# Mutating a minibinder against a Helicobacter HP0268 domain-containing protein

Target sequence: MELKLAKNAHKSKVTTKTTCEDVLKKCTQGINIFYFDKENSHKDMQKACAFFQKAGHSTHLHEVRYGIDEESYIYELHII

Starting binder sequence: GSEEEKKKEKFEKKKEILIKAFRDSEEELLKILESLPPKKQKKYMKEYVKQLIELFFDDDEDPEFIKLLEKILFREQEEILEKARRRRN

Computed backbone of the complex, before any changes:
């Protein structure tokens, strides 16, 4: 399953993608917090959470909003 | 000159976004911290601050501004850790 990583101001114009498997690998390396682009649907983010839960992790997913634009958000996912 | 002013303006905009992101995450952070042993809570919050800074700032930012921001966020971190302790009790 592919996931789109959140963009920041210095990244290239090309959307960066990852997979649930790659994220899980990073979790075993001690990385617990990940940011994903709003172009990932809520349904896809819930499926990703289920993947990590089946692998034995607790997940906490919520939206983080940019400053003044309430429609601009990214996903913040904690995998413990 | 104008290069310094441009860097300062860019930093202030990113700081505002980061503070809002941190504020919006507080309830989720409290839930997560409540699930962790106290000795792991501080480490987790340090990782969180580091990840937020990496998300909103690139490696060409003035290191002194980054250090100032880290100090501000670490103070907020201590307040959240205290709230997590009170909620456990």
């Amino acid at each position: 399953m592919e996931l789109k990583l959140a963009k920041n101001a210095h990244k290239s114009k090309v959307t960066t993608k990852t997979t649930c498997e790659d994220v899980l690998k990073k979790c075993t390396q001690g990385i617990n917090i990940f940011y994903f682009d709003k172009e990932n649907s809520h349904k896809d983010m819930q499926k990703a959470c289920a993947f990590f839960q089946k692998a034995g992790h607790s997940t906490h997913l919520h939206e983080v909003r940019y400053g003044i634009d309430e429609e601009s958000y990214i996903y913040e996912l904690h995998i413990i | 000159g104008s290069e310094e002013e441009k860097k300062k303006e860019k930093f202030e905009k990113k700081k505002e976004i980061l503070i809002k992101a941190f504020r919006d995450s507080e309830e989720e952070l409290l839930k997560i911290l409540e699930s962790l042993p106290p000795k792991k809570q501080k480490k987790y919050m340090k990782e969180y601050v580091k990840q937020l800074i990496e998300l909103f700032f690139d490696d060409d930012e003035d290191p002194e501004f980054i250090k100032l921001l880290e100090k501000i966020l670490f103070r907020e971190q201590e307040e959240i850790l205290e709230k997590a302790r009170r909620r456990r009790n």

All structures and effects on binding described here are computed predictions, not laboratory measurements.

## Serine in place of Lys14 and Ile32, methionine in place of Leu36, proline in place of Glu47

In the binder's first helix, Lys14 has no lasting target contact, while Ile32 rests on target His60, His78 and Ile80. Loop residue Leu36 grazes target Ile80. In the second helix, Glu47 hydrogen-bonds to the backbone of target Asn32 and touches Ile33.

This candidate is predicted to underperform the starting binder, which remains the working design. Ser32 hydrogen-bonds to target His78 and, like Met36, touches Ile80, but leaves His60. Pro47 makes no steady contact, and binder Tyr48 loses target Glu76 and His78. Reduced packing and a helix-disrupting proline are plausible causes.

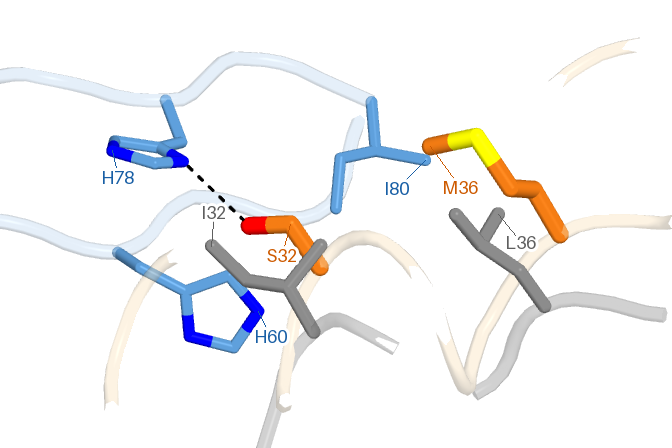
Serine in place of Ile32 and methionine in place of Leu36, with old side chains gray, new ones orange, and target His60, His78 and Ile80 blue. Only one of the repeated predictions is pictured each time, with dashes for its possible hydrogen bonds; some don't hold up in repeat predictions, and the text doesn't count them.

## Leucine in place of Lys20, tyrosine in place of Asp24, glutamine in place of Ile32, isoleucine in place of Leu55

Lys20 and Asp24, in the first helix, brush target Arg65, and Ile32 covers the histidine patch. Leu55, in the second, lies against target Tyr35 and Ile74, its backbone bonded to Asn8.

The candidate is expected to associate far less readily than the working design and is dropped. No reliable complex emerges, so contacts cannot identify the cause.

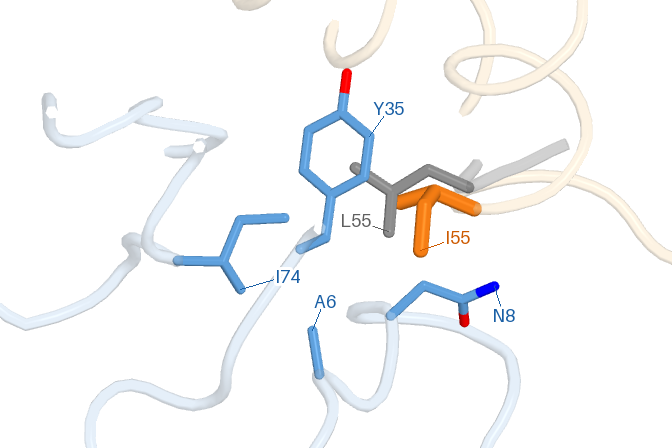
Isoleucine in place of Leu55, near target Asn8, Tyr35 and Ile74.

## Leucine in place of Asp24, phenylalanine in place of Leu36

Asp24 and Leu36 only skim target Arg65 and Ile80, respectively.

The predicted effect on binding is neutral, and the working design stands. The binder shifts, bringing Leu24 against target His62 and Phe36 against Ile80, while binder Glu47 loses its hydrogen bond. Gains and losses may cancel.

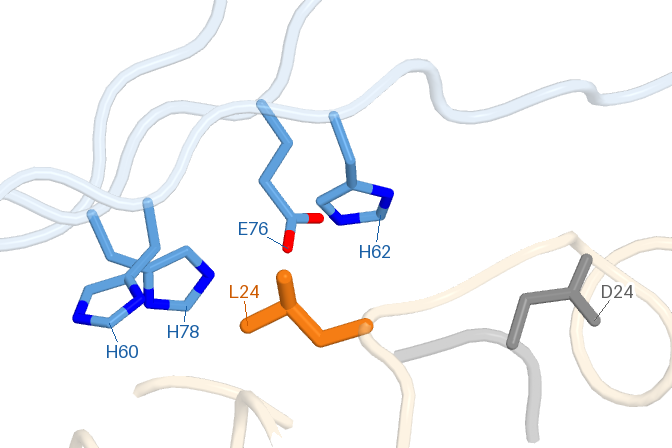
Leucine in place of Asp24, near target His62, with the old binder laid onto the new pose.

## Serine in place of Leu29 and Glu47, leucine in place of Ile32, asparagine in place of Tyr48

Leu29, in the first helix, grazes target His78, which Ile32 also contacts. Glu47 holds the backbone of target Asn32, and Tyr48 spans target Ile33, Glu76 and His78, hydrogen-bonding to Glu76.

The binder is predicted to perform far below the working design, which is retained. Its placement is too uncertain to interpret, though smaller polar side chains may remove useful packing.

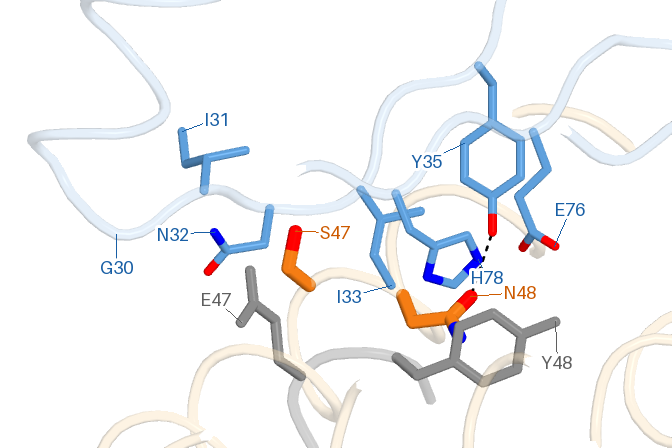
Asparagine in place of Tyr48 and serine in place of Glu47, near target Asn32, Ile33 and Glu76.

## Tyrosine in place of Ala21, lysine in place of Glu47, asparagine in place of Tyr48 and Glu54

Ala21, in the first helix, has no regular partner. Glu47 and Tyr48 both touch target Ile33, and Glu54, later in the second helix, brushes target Asn8.

Modelled association is much weaker than for the working design, and the candidate is discarded without a dependable pose. Like the previous candidate, it changes both Glu47 and Tyr48, which casts suspicion on that pair without isolating either.

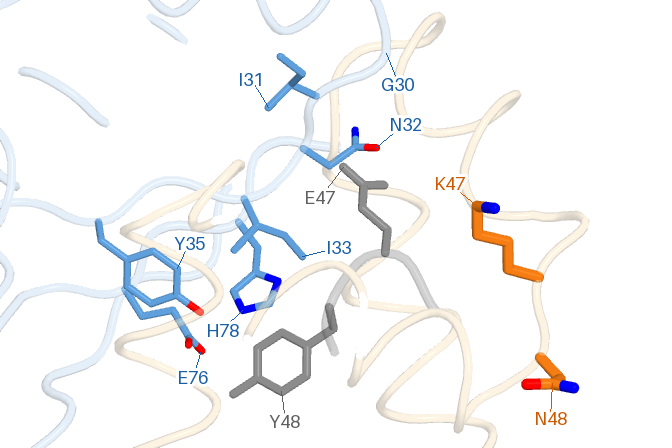
Asparagine in place of Tyr48 and lysine in place of Glu47, laid onto the earlier pose near target Asn32, Ile33 and Glu76.

## Glycine in place of Glu54

Glu54 has only its faint contact with target Asn8.

Predicted binding is essentially unchanged, so the mutation is not kept. Glycine retains that faint contact, suggesting that the glutamate side chain contributes little.

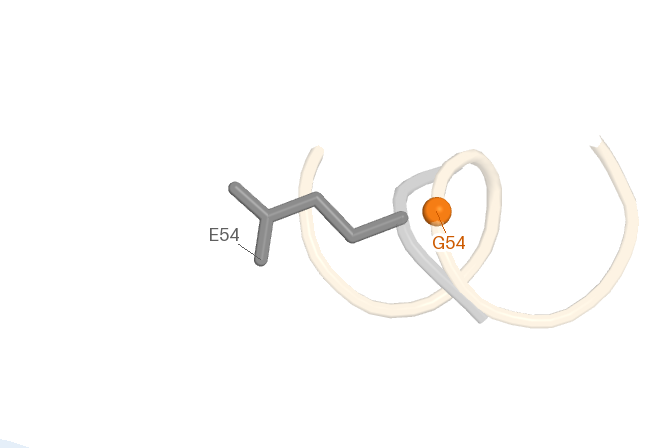
Glycine in place of Glu54, with no target residue near enough to draw.

## Isoleucine in place of Lys20, tyrosine in place of Asp24

Both original residues sit at the fringe of target Arg65.

The candidate is predicted to perform like the working design, which stays. Neither new side chain finds a steady partner. Binder Leu55 gains contact with target Ala9, while Glu47 loses its hydrogen bond. Since Tyr24 is tolerated here, it probably does not by itself explain the earlier loss in the candidate containing it.

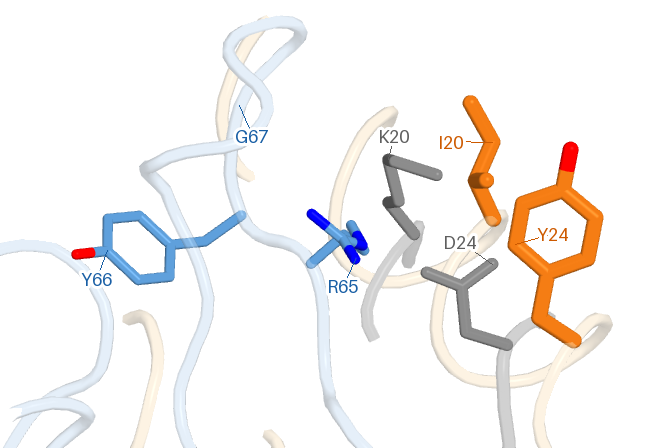
Tyrosine in place of Asp24 and isoleucine in place of Lys20, near target Arg65 and Tyr66.

## Glutamine in place of Glu47, leucine in place of Phe57

Glu47 bonds to the backbone of target Asn32, while Phe57, in a loop, grazes target His10.

This candidate is expected to associate more readily and becomes the working design. Gln47 keeps the backbone bond and also bonds to the side chain of target Asn32, whereas Leu57 has no steady contact. Binder Lys20, Asp24 and Gln51 gain contacts with target Tyr66, Arg65 and Ile33, respectively, although Tyr48 loses Glu76 and His78. An amide both donates and accepts hydrogen bonds, which may suit this site, but the two mutations are not tested separately.

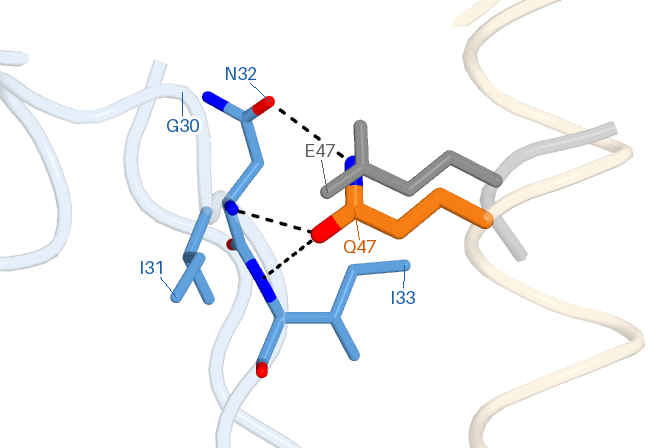
Glutamine in place of Glu47, beside target Asn32 and Ile33.

## Histidine in place of Ile32

Ile32 fits against the target strands carrying His60, His78 and Ile80.

The predicted effect, judged against the working design, is a large reduction, and isoleucine stays. No credible pose remains, and this time a lone mutation is responsible. A polar ring probably cannot reproduce the packing of a branched hydrocarbon. Serine, glutamine and leucine also appear here in poorer candidates, though alongside other mutations.

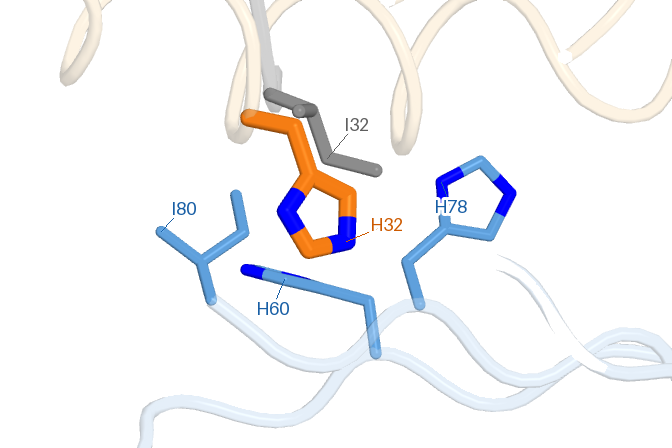
Histidine in place of Ile32, near target His60, His78 and Ile80.

## Serine in place of Asp24

Asp24 now lies against target Val64 and Arg65 and bonds to the Arg65 backbone.

The binder is predicted to outperform the working design, and Ser24 is carried forward. It preserves these contacts and adds a hydrogen bond to the backbone of target Glu63. A small, uncharged hydroxyl probably suits this strand's exposed backbone better than a carboxylate.

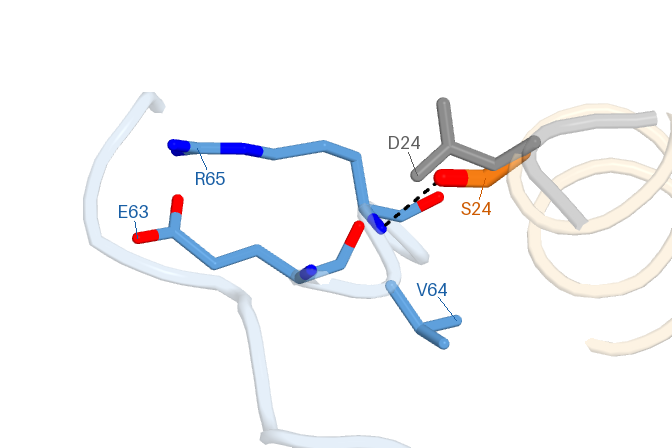
Serine in place of Asp24, beside target Glu63, Val64 and Arg65.

## Aspartate in place of Glu54, glutamate in place of Leu57

Glu54 skims target Asn8 and His10, and Leu57 has no regular partner.

The candidate is expected to associate as readily as the working design and is set aside. Both new residues merely brush target Asn8 and Lys11, apparently too loosely to benefit from the lysine's charge.

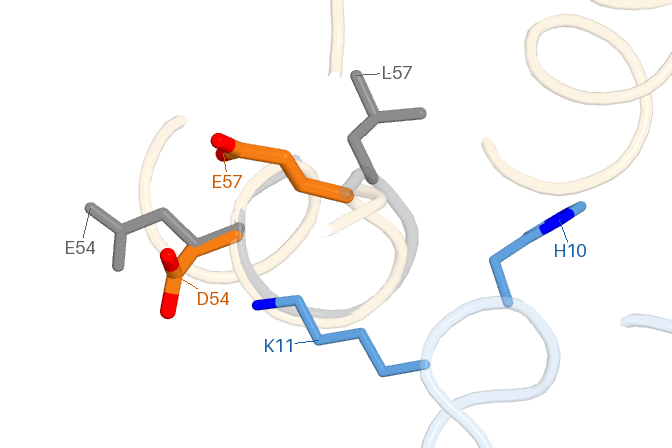
Aspartate in place of Glu54 and glutamate in place of Leu57, near target His10 and Lys11.

## Valine in place of Glu28

Glu28, in the first helix, leans on target His62.

The predicted effect on binding is an improvement, and Val28 joins the working design. It contacts target His60 and His78 as well as His62. One helical turn from binder Ile32, this compact nonpolar side chain likely extends the packing over the histidine rings without burying a charge.

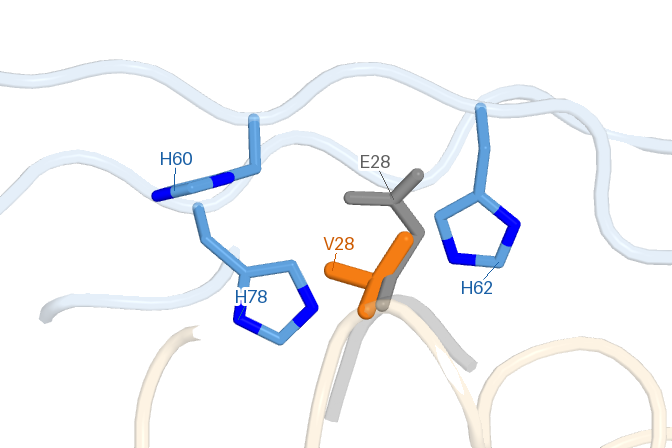
Valine in place of Glu28, near target His60, His62 and His78.

## Asparagine in place of Lys20, aspartate in place of Glu54

Lys20 rests on target Tyr66, while Glu54 grazes target Asn8 and Lys11.

Predicted performance matches the working design, which is unchanged. Asn20 keeps the Tyr66 contact and bonds to its backbone, and the Asp54 backbone bonds to target Asn8 and Lys11. These extra bonds may only replace bonds to water.

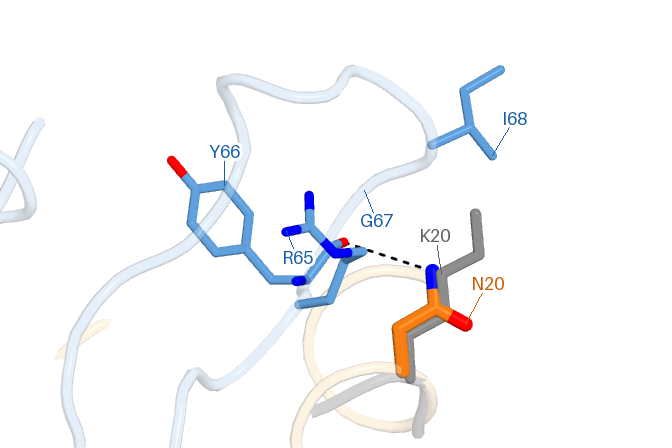
Asparagine in place of Lys20, near target Arg65 and Tyr66.

## Leucine in place of Lys14, glutamate in place of Lys31, methionine in place of Leu36, alanine in place of Leu55

Lys14 and Leu36 lack steady contacts. Lys31, in the first helix, touches target His60, and Leu55 lies against target Tyr35 and Ile74.

The candidate is expected to associate more readily, and all four mutations enter the working design. Ala55 leaves target Ile74 but keeps Tyr35 and forms backbone-to-backbone hydrogen bonds with Asn8 and Ala9. Leu14 and Glu31 only brush target His10 and His60, respectively, and Met36 stays clear. Binder Ile17 gains target His10, Gln47 gains Gly30 and Ile31, and Val28 loses His60. Alanine may let the target loop approach more closely, but its share of the gain is not isolated.

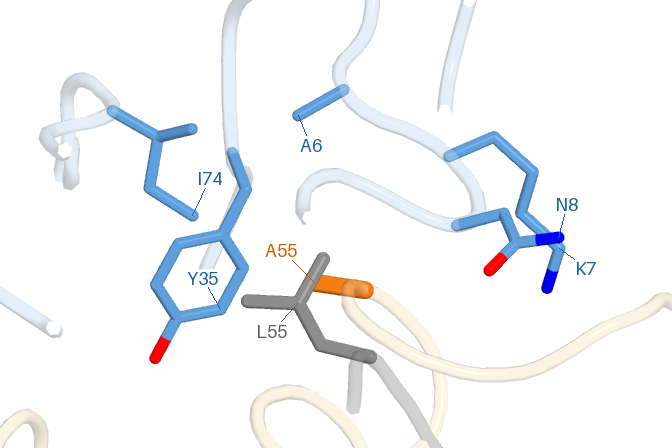
Alanine in place of Leu55, near target Asn8, Tyr35 and Ile74.

## Valine in place of Lys20

Lys20 still rests on target Tyr66.

The predicted effect is neutral, so lysine stays. Valine makes the same contact, suggesting that the positive charge is dispensable.

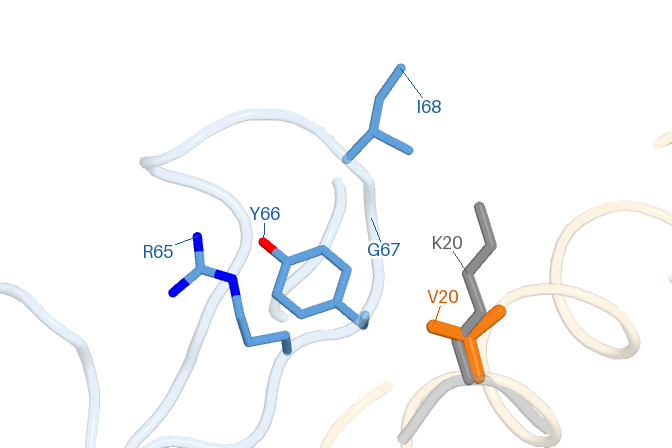
Valine in place of Lys20, near target Arg65 and Tyr66.

## Phenylalanine in place of Leu29, isoleucine in place of Tyr48, leucine in place of Glu54 and Ala55

Leu29 grazes target His78, and Tyr48 touches target Ile33. The backbones of Glu54 and Ala55 bond to the target loop from Lys7 to Ala9.

The binder is predicted to fall far short of the working design, which is kept. Phe29 meets target His78, Ile48 retains Ile33, and Leu55 contacts Ala6, Tyr35 and Ile74. However, the backbone bonds at positions 54 and 55 vanish, and binder Ile17, Gln47 and Phe56 lose contacts. Added bulk may hold the loop away, although earlier working designs accommodate Leu55 and the loss of Tyr48 could also matter.

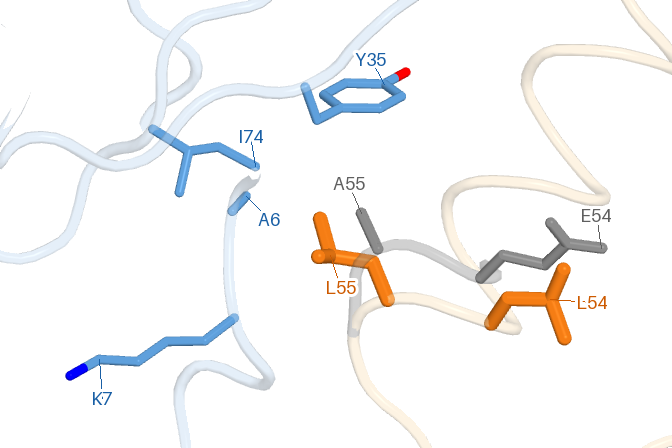
Leucine in place of Ala55 and Glu54, near target Ala6, Lys7, Tyr35 and Ile74.

## Glutamine in place of Glu54

Glu54 bonds through its backbone to target Lys7.

The candidate is expected to associate about as readily as the working design and is not adopted. Gln54 keeps that bond and adds a side-chain bond to Lys7, probably too exposed to matter.

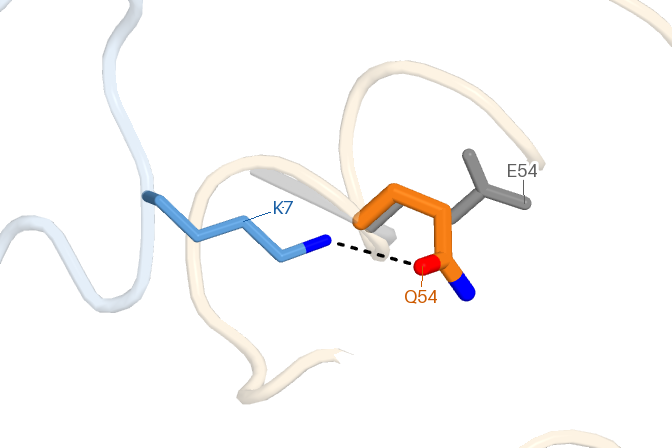
Glutamine in place of Glu54, beside target Lys7.

## What the predictions favor

The best design carries Leu14, Ser24, Val28, Glu31, Met36, Gln47, Ala55 and Leu57. It has a confidently modelled interface and is predicted to bind far better than the starting binder.

Final sequence: GSEEEKKKEKFEKLKEILIKAFRSSEEVLLEILESMPPKKQKKYMKQYVKQLIEAFLDDDEDPEFIKLLEKILFREQEEILEKARRRRN

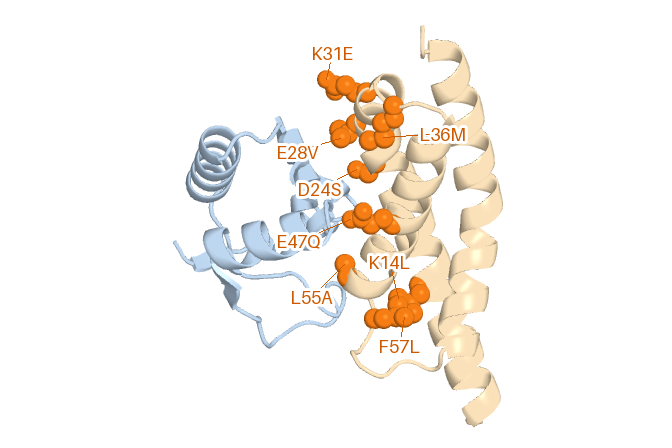
The final complex, with the target pale blue, the binder pale orange and the changed side chains as orange spheres.

The predictions favor compact, branched nonpolar side chains over target His60, His62, His78 and Ile80, supplied by binder Val28 and Ile32, and a small hydroxyl at position 24 for the backbone around target Arg65. Single mutations support each choice. Evidence from combined mutations favors an amide at position 47, facing target Asn32, and a small residue at 55, beside target Asn8 and Ala9. Binder Ser25, Tyr44 and Phe56, never varied, contact target Glu76, His78 and Tyr66, respectively.

Binder positions 20 and 54 tolerate several side chains with no predicted gain. The predictions argue most directly against histidine at position 32, and more tentatively against any other replacement there, proline at 47, removing Tyr48, or crowding the target loop with bulky residues at both 54 and 55.